# Shaping a Minibinder for a Nuclear Transport Factor 2 Family Protein

A lone tryptophan marks one end of the binding site on this target, a nuclear transport factor 2 family protein. From there the site runs past charged loops and a helix to the edge of a strand.

Target sequence: MTVEKEAGPRLDVDTLRHAVEDRDSEAMLSLFTEDAEYELINRNAPPGSPHALHGREEIGAAVRDVFSRDMTHELVSVVIEEDHAAYEELCTYPDGSRVLAIAMLDLTDGRIASCRTIEAWDE

Starting minibinder, 93 residues: MRLVKRVDLGDLVLLAYKDGDRVAFSLRRKNTAKEEFAIGPMTEKIERLQKKVIKKAEKEYKKKGKLSKKTEKEIKNLLKEIKKEAKEEKKKR

Structure prediction before any mutation:
């Protein structure tokens, strides 16, 4: 029996895909550590004043808001390392306008300890 | 900035944020990417206005299941007043 040196837990991509594409807030939150840091940079939150959330309660409120919107979510791509991950998410509103998000993740025991997301928007 | 309150008003959502000693509000519909956004100082005027407007909107929505056009305009006025306070703050510098 061969034991791989790099066999620490990794991000659970199956849960991520479900959470994102089915807008399952509880599943999404299960991927985060309790004291996770989350930062979002977008059109109203520039790098100098990002949306910044601390811990599951604050992150949960933001996730529930986003998942309440009438838009579809597609997990476009995921890159997984032992201590890091990145994923690309495309959201589409009924009028066809889109939000493309890239999230950079730091992992602790396969769970998200730090997340920085940047969004680009259709007009 | 940190999300501190979400007011679900059916097809409208009002989000309140804290950014140090400043307040921000986002007013948007659930089915579009469009957003009305304002950020400015939390003056005594803004503190009283936002409490009054949010309470009225929540109560109206809970009772009627929808928000009147008048109350929607009051929310938009809150954002306008925040922008006015931000302009006044800049003039004092």
């Amino acid at each position: 029996m061969t034991v791989e040196k790099e066999a620490g837990p990794r991000l659970d991509v199956d849960t991520l895909r479900h959470a994102v594409e089915d807008r399952d807030s509880e599943a999404m939150l299960s991927l985060f550590t309790e004291d996770a840091e989350y930062e979002l940079i977008n059109r109203n939150a520039p790098p100098g004043s990002p949306h910044a959330l601390h811990g599951r309660e604050e992150i949960g409120a933001a996730v529930r808001d986003v998942f309440s919107r009438d838009m579809t979510h597609e997990l476009v791509s995921v890159v997984i390392e032992e201590d890091h991950a990145a994923y690309e998410e495309l959201c589409t509103y009924p009028d066809g306008s889109r939000v493309l998000a890239i999230a950079m993740l730091d992992l602790t025991d396969g769970r998200i300890a730090s997340c920085r997301t940047i969004e680009a928007w259709d007009e | 900035m940190r999300l501190v309150k979400r007011v679900d008003l059916g097809d409208l959502v009002l989000l309140a944020y804290k950014d140090g000693d400043r307040v921000a509000f986002s007013l948007r519909r659930k089915n579009t990417a469009k957003e009305e956004f304002a950020i400015g100082p939390m003056t005594e005027k803004i503190e009283r206005l936002q409490k009054k407007v949010i309470k009225k909107a929540e109560k109206e929505y809970k009772k009627k299941g929808k928000l009147s056009k008048k109350t929607e305009k009051e929310i938009k006025n809150l954002l306008k007043e925040i922008k006015k306070e931000a302009k006044e703050e800049k003039k004092k510098r």

All structures and outcomes here come from comparing computed predictions, and none is measured.

The binder presents four strands and a loop. Its first two strands meet the target strand around H51 and the target helix around D65. Its third strand and the following loop reach target R69, D70, Y93 and W121, and its fourth strand lies against target R43 and N44. Each round alters the best design so far, called the incumbent, and is judged against it.

## The strand edge and the helix

Round 1 makes binder changes R6I and F37Y, and predicted binding is much stronger. On the first strand, R6 gives up a salt bridge with target D65 and a hydrogen bond to S68, while I6 rests against target A61 and D65. On the fourth, Y37 keeps the phenylalanine's packing against target N44, reaches H51, and hydrogen bonds to both H51 and the N44 backbone. Binder L3 also gains a backbone hydrogen bond with target A52. Either the nonpolar helix contact or the added hydroxyl could be responsible, and both changes are carried forward.

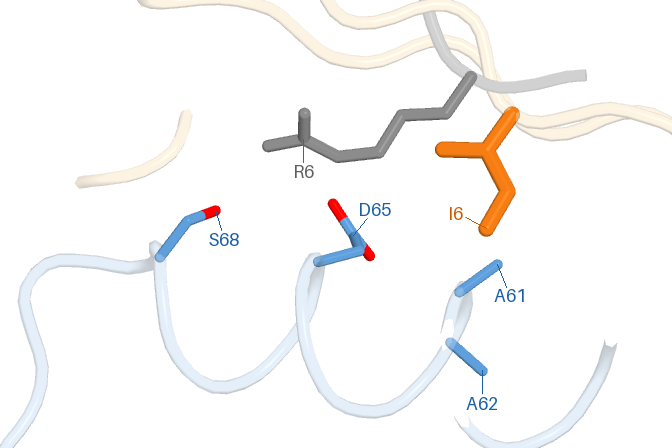
R6I beside target A61, A62, D65 and S68, with the old side chain gray, the new one orange and target residues blue. The close-ups each come from a single predicted structure, whose polar contacts are dashed; the text follows the consensus of the predictions, so the two can differ.

In round 2, M1E lowers predicted affinity. The binder's first residue retains its backbone pairing with target P50 and A52 and adds hydrogen bonds to S49 and H51, but binder Y37 loses its own bond to H51. The glutamate may be competing with a better partner for that histidine. M1 stays.

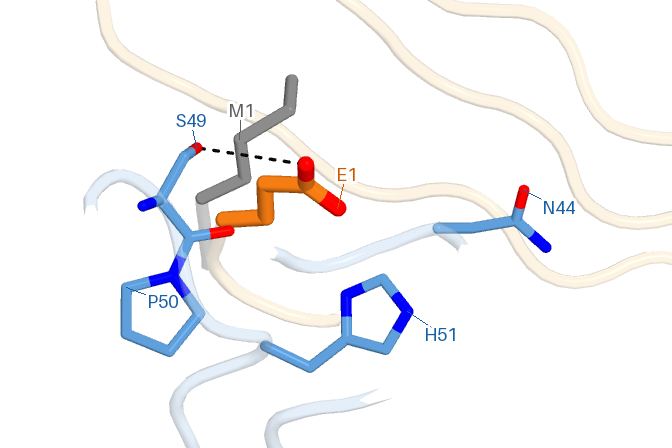
M1E with target N44, S49, P50 and H51.

Round 3 tests L15Y on the second strand, and the variant is predicted to bind better. Leucine only grazes target D65 and R69, whereas tyrosine lies against D65 and hydrogen bonds to it. Binder V13 also comes into contact with D65, as I6 shifts from D65 to A62. A longer side chain with a polar tip seems to suit this acidic spot on the helix, and Y15 joins the incumbent.

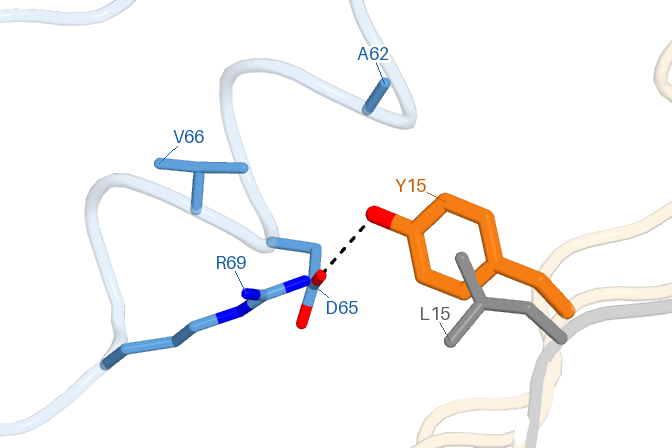
L15Y with target A62, D65, V66 and R69.

## The binder loop and its neighboring strands

Round 4 pairs K30N with A33M in the binder loop and is predicted to be strongly deleterious. In the incumbent, K30 lies along target R69, hydrogen bonds to S68 and pairs with the D70 backbone, while A33 sits against target Y93 and W121. Asparagine may be too short or methionine too bulky, but the variant cannot be placed reliably enough to tell. Neither change is kept.

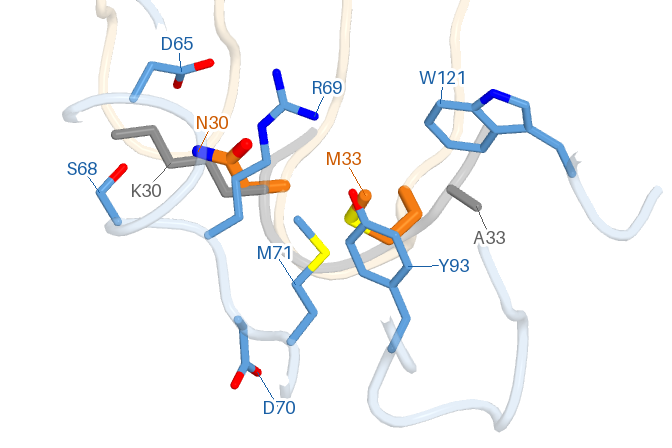
K30N and A33M overlaid on the incumbent's pose, near target R69, D70, Y93 and W121.

With R28K, K30Q and E35K in round 5, predicted affinity is far lower. Besides K30, this replaces binder R28, which touches target W121 and hydrogen bonds to Y93, and binder E35, which hydrogen bonds to target N44. No dependable arrangement emerges. Placing a positive charge near target R43 is one plausible cost, though E35K is not tested alone. The incumbent stands.

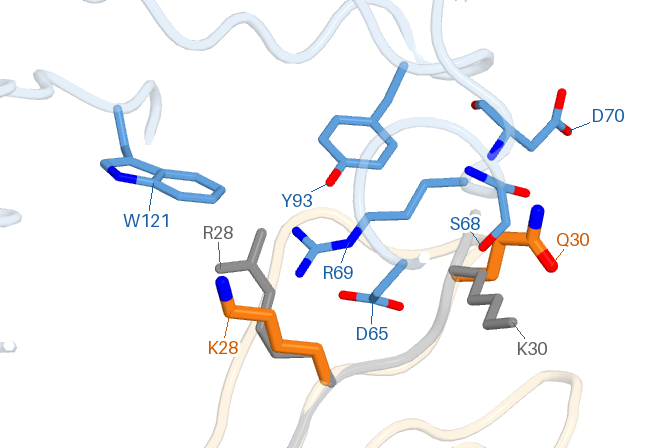
K30Q and R28K overlaid on the incumbent's pose, near target S68, R69, D70, Y93 and W121.

Round 6 combines L3A, Y17L and K30L, and predicted binding is much weaker. Binder L3 normally packs against target L53, and Y17, on the second strand, both touches and hydrogen bonds to target H51. Alanine offers less surface, and the leucines lack the polar ends of tyrosine and lysine. With the variant's position uncertain, the loss cannot be assigned to any one change, and all are dropped.

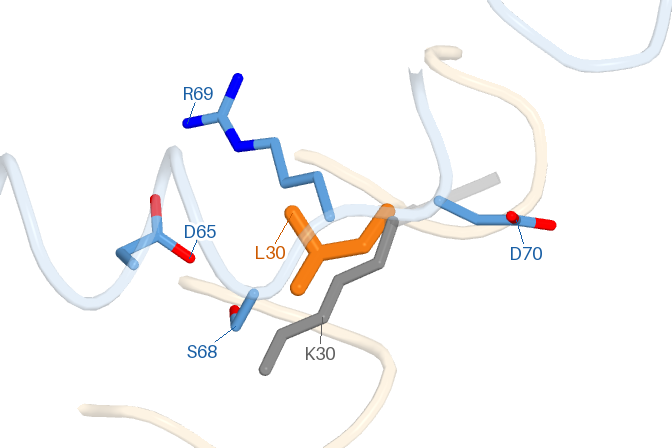
K30L overlaid on the incumbent's pose, near target D65, S68, R69 and D70.

The round 7 variant, carrying L3I, Y17H and Y37A, is predicted to bind far worse. It replaces both tyrosines that hold target H51 and puts a beta-branched residue where the binder pairs with target A52. Losing the grip on the histidine is a reasonable explanation, although the modelled complex is too uncertain to confirm it. The set is discarded.

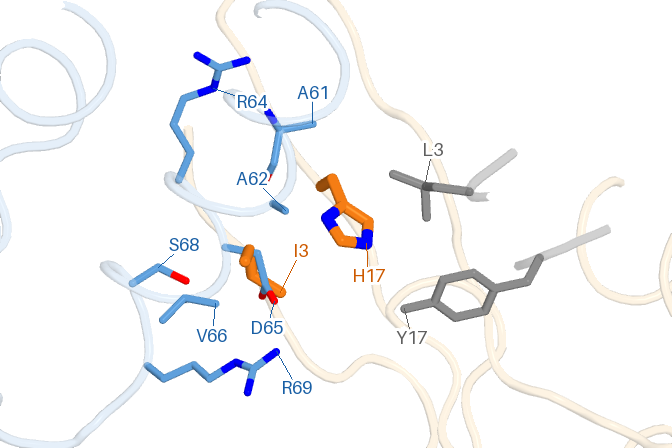
L3I and Y17H overlaid on the incumbent's pose, with target A61, A62, D65 and R69 among the residues drawn.

Round 8 introduces L3R and T32G, which sharply lower predicted affinity. Arginine brings a charge to the position facing nonpolar target L53. Binder T32 only brushes target Y93 and D95, but glycine could loosen the loop. Both readings are tentative because no trustworthy pose results, and the incumbent remains.

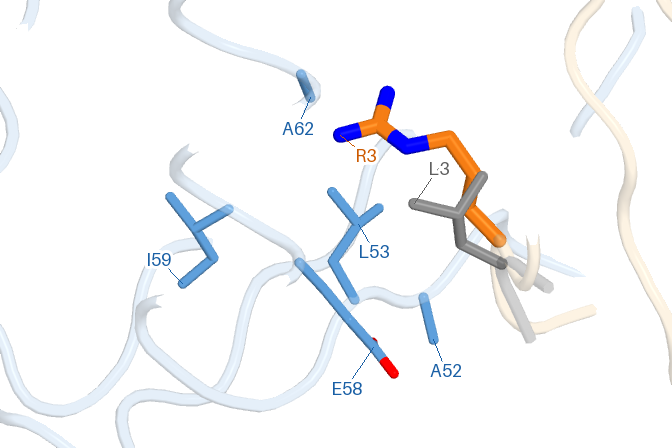
L3R overlaid on the incumbent's pose, near target A52, L53, E58, I59 and A62.

## From the helix into the target loop

In round 9, V13N and Y15I give weaker predicted binding. On the second strand, N13 swaps valine's packing against target D65 for a hydrogen bond, while I15 scarcely reaches D65 or R69. Binder K30 also loses target S68 and R69, and R28 loses W121. The new bond apparently does not make up for these losses and the missing tyrosine, so V13 and Y15 stay.

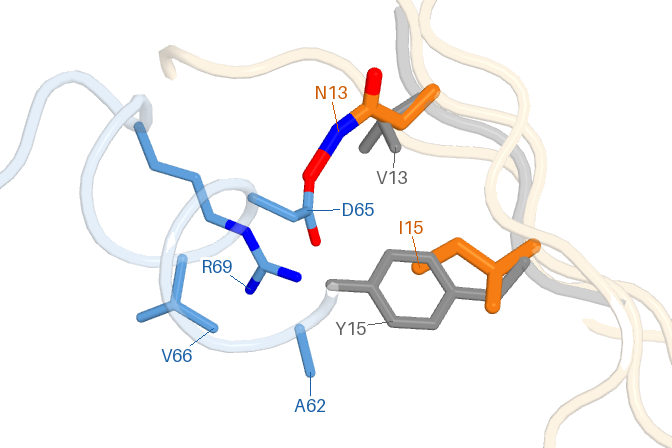
Y15I and V13N with target A62, D65, V66 and R69.

Round 10 makes the single change K30S, and predicted affinity is much lower. Serine makes only glancing contact where lysine engages target S68, R69 and D70. New hydrogen bonds from binder T32 to target D95 and from the A33 backbone to target S97 do not compensate. Lysine is retained, and its reach along R69 is a likely part of its value.

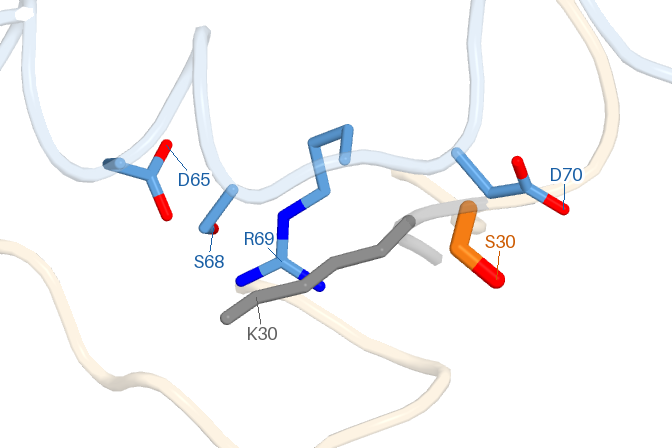
K30S with target D65, S68, R69 and D70.

N31D, in round 11, is predicted to be about neutral. Both versions of this loop residue merely skim target D70, Y93 and P94. Binder K30 loses its hydrogen bond to target S68, which suggests that this bond contributes little. The incumbent keeps N31.

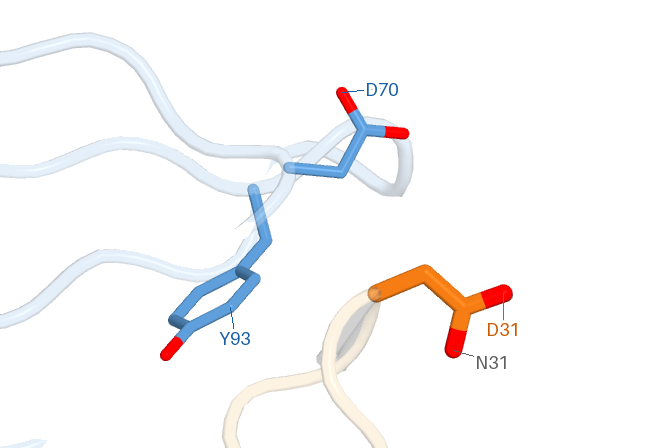
N31D with target D70 and Y93.

## Across the binder's sheet

Round 12 brings together R2S, Y15F and Y37R, and the design is predicted to bind much worse. Serine cannot reproduce the salt bridge from binder R2 to target E58, phenylalanine lacks the hydroxyl that bonds to target D65, and arginine replaces the ring lying against target N44 and H51. The variant has no reliable placement, so these possible costs remain unresolved. None of the changes is adopted.

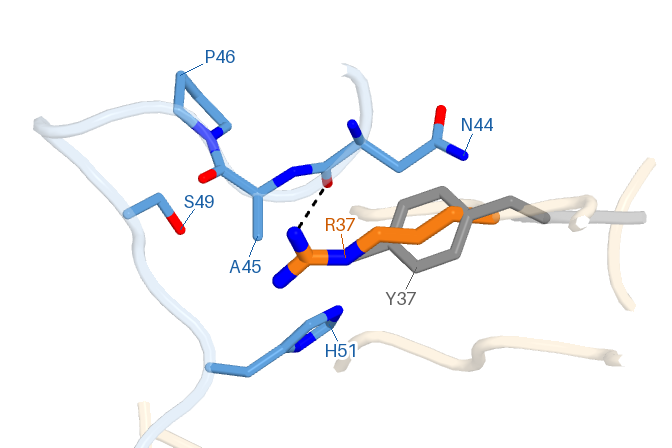
Y37R with target N44, A45, P46, S49 and H51.

For I6Y with Y15H in round 13, predicted binding is far weaker. Y6 lies against target D65 instead of A61 and A62, and H15 still hydrogen bonds to D65 but loses the tyrosine's packing. Farther off, binder L3 loses its backbone bond to target A52, and Y17 its bond to H51. The larger residue at position 6 may displace the sheet, though the changes are not separated. Both are rejected.

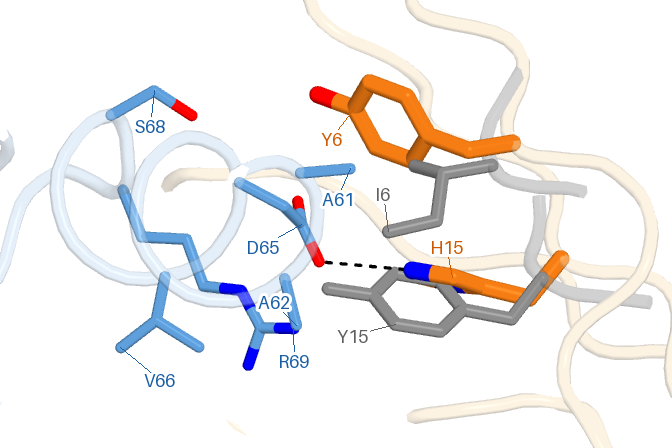
Y15H and I6Y with target A61, A62, D65 and R69.

Round 14 tests Y37L alone, a change predicted to be highly deleterious. Leucine still touches target N44, but the hydrogen bond to its backbone and all contact with H51 disappear from this position. Binder R28 also leaves target W121. Nonpolar packing alone therefore appears insufficient at position 37, and tyrosine stays.

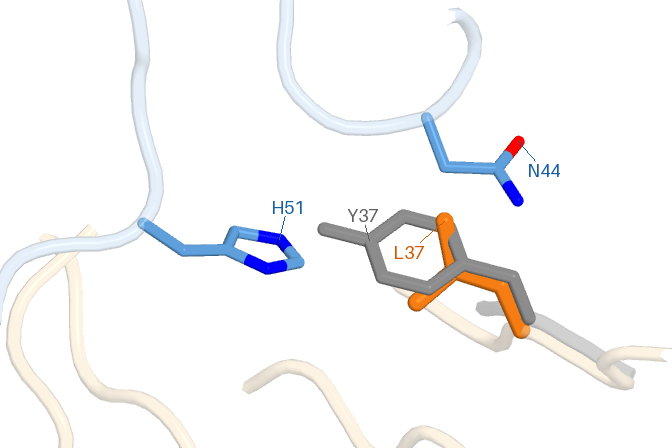
Y37L with target N44 and H51.

## The aromatic patch and the strand edge

Round 15 combines R2V, R28Q and A33P, and predicted affinity is higher. V2 keeps contact with target H54 while giving up the E58 salt bridge. On the third strand, Q28 surrenders arginine's contacts with target Y93 and W121, but replaces a like-charge approach to R69 with a hydrogen bond. P33 keeps alanine's contacts with Y93 and W121 and extends to target S97 and E123.

The loop adjusts too: binder N31 now bonds to the target D70 backbone, while K30 loses its bonds to S68 and D70 but stays against R69. Relief of repulsion and a stiffer, better packed loop are both plausible contributors. All three changes enter the incumbent, with no separate credit possible.

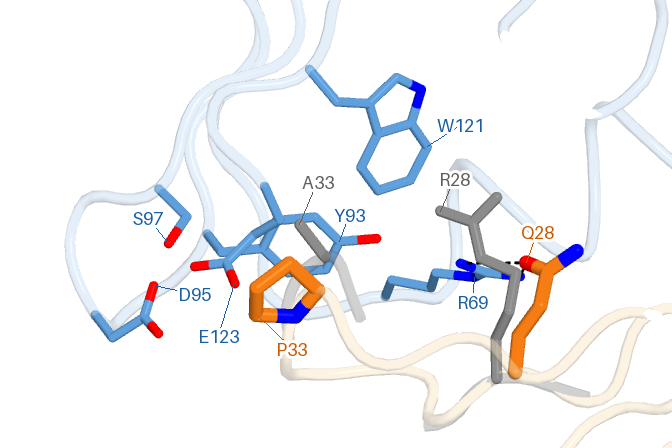
A33P and R28Q with target R69, Y93, S97, W121 and E123.

In round 16, L3K makes predicted binding much weaker. Leucine packs against target L53 and E58 and pairs with the A52 backbone, whereas lysine hardly meets A52 and forms no salt bridge with E58. Binder V2 loses target H54, V13 loses D65, and Y17 loses its bond to H51, although hydrogen bonds appear elsewhere. The leucine probably holds the first strand in place, and it is retained.

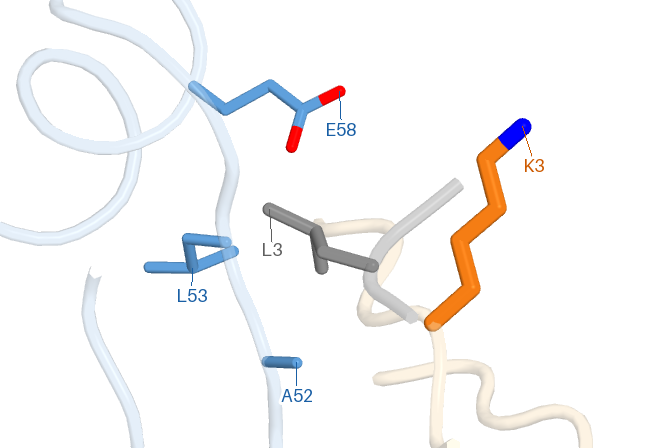
L3K with target A52, L53 and E58.

## The whole interface

The best design overall is that of round 15, carrying R2V, R6I, L15Y, R28Q, A33P and F37Y. It is predicted to bind far better than the starting design, with a confidently modelled interface.

Final sequence: MVLVKIVDLGDLVLYAYKDGDRVAFSLQRKNTPKEEYAIGPMTEKIERLQKKVIKKAEKEYKKKGKLSKKTEKEIKNLLKEIKKEAKEEKKKR

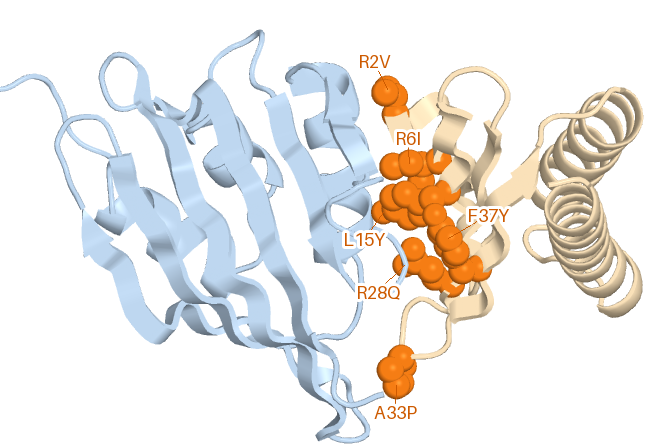
The final complex, with the target pale blue, the binder pale orange and side chains that differ from the start as orange spheres.

The predictions favor a binder strand that pairs with the backbone of target P50 and A52, with leucine at binder position 3 against target L53. Single changes also support tyrosine at 37 to bridge target N44 and H51, tyrosine at 15 to pack against and bond to target D65, and lysine at 30 along target R69. Evidence from combined changes points less firmly to isoleucine at 6 against the helix alanines, tyrosine at 17 beside target H51, neutral glutamine at 28 near R69, and proline at 33 on Y93 and W121.

The predictions disfavor glutamate at binder position 1, a positive charge at 3, and shorter replacements at 30 or 37. They also argue against gaining a hydrogen bond at the expense of existing packing or backbone pairing.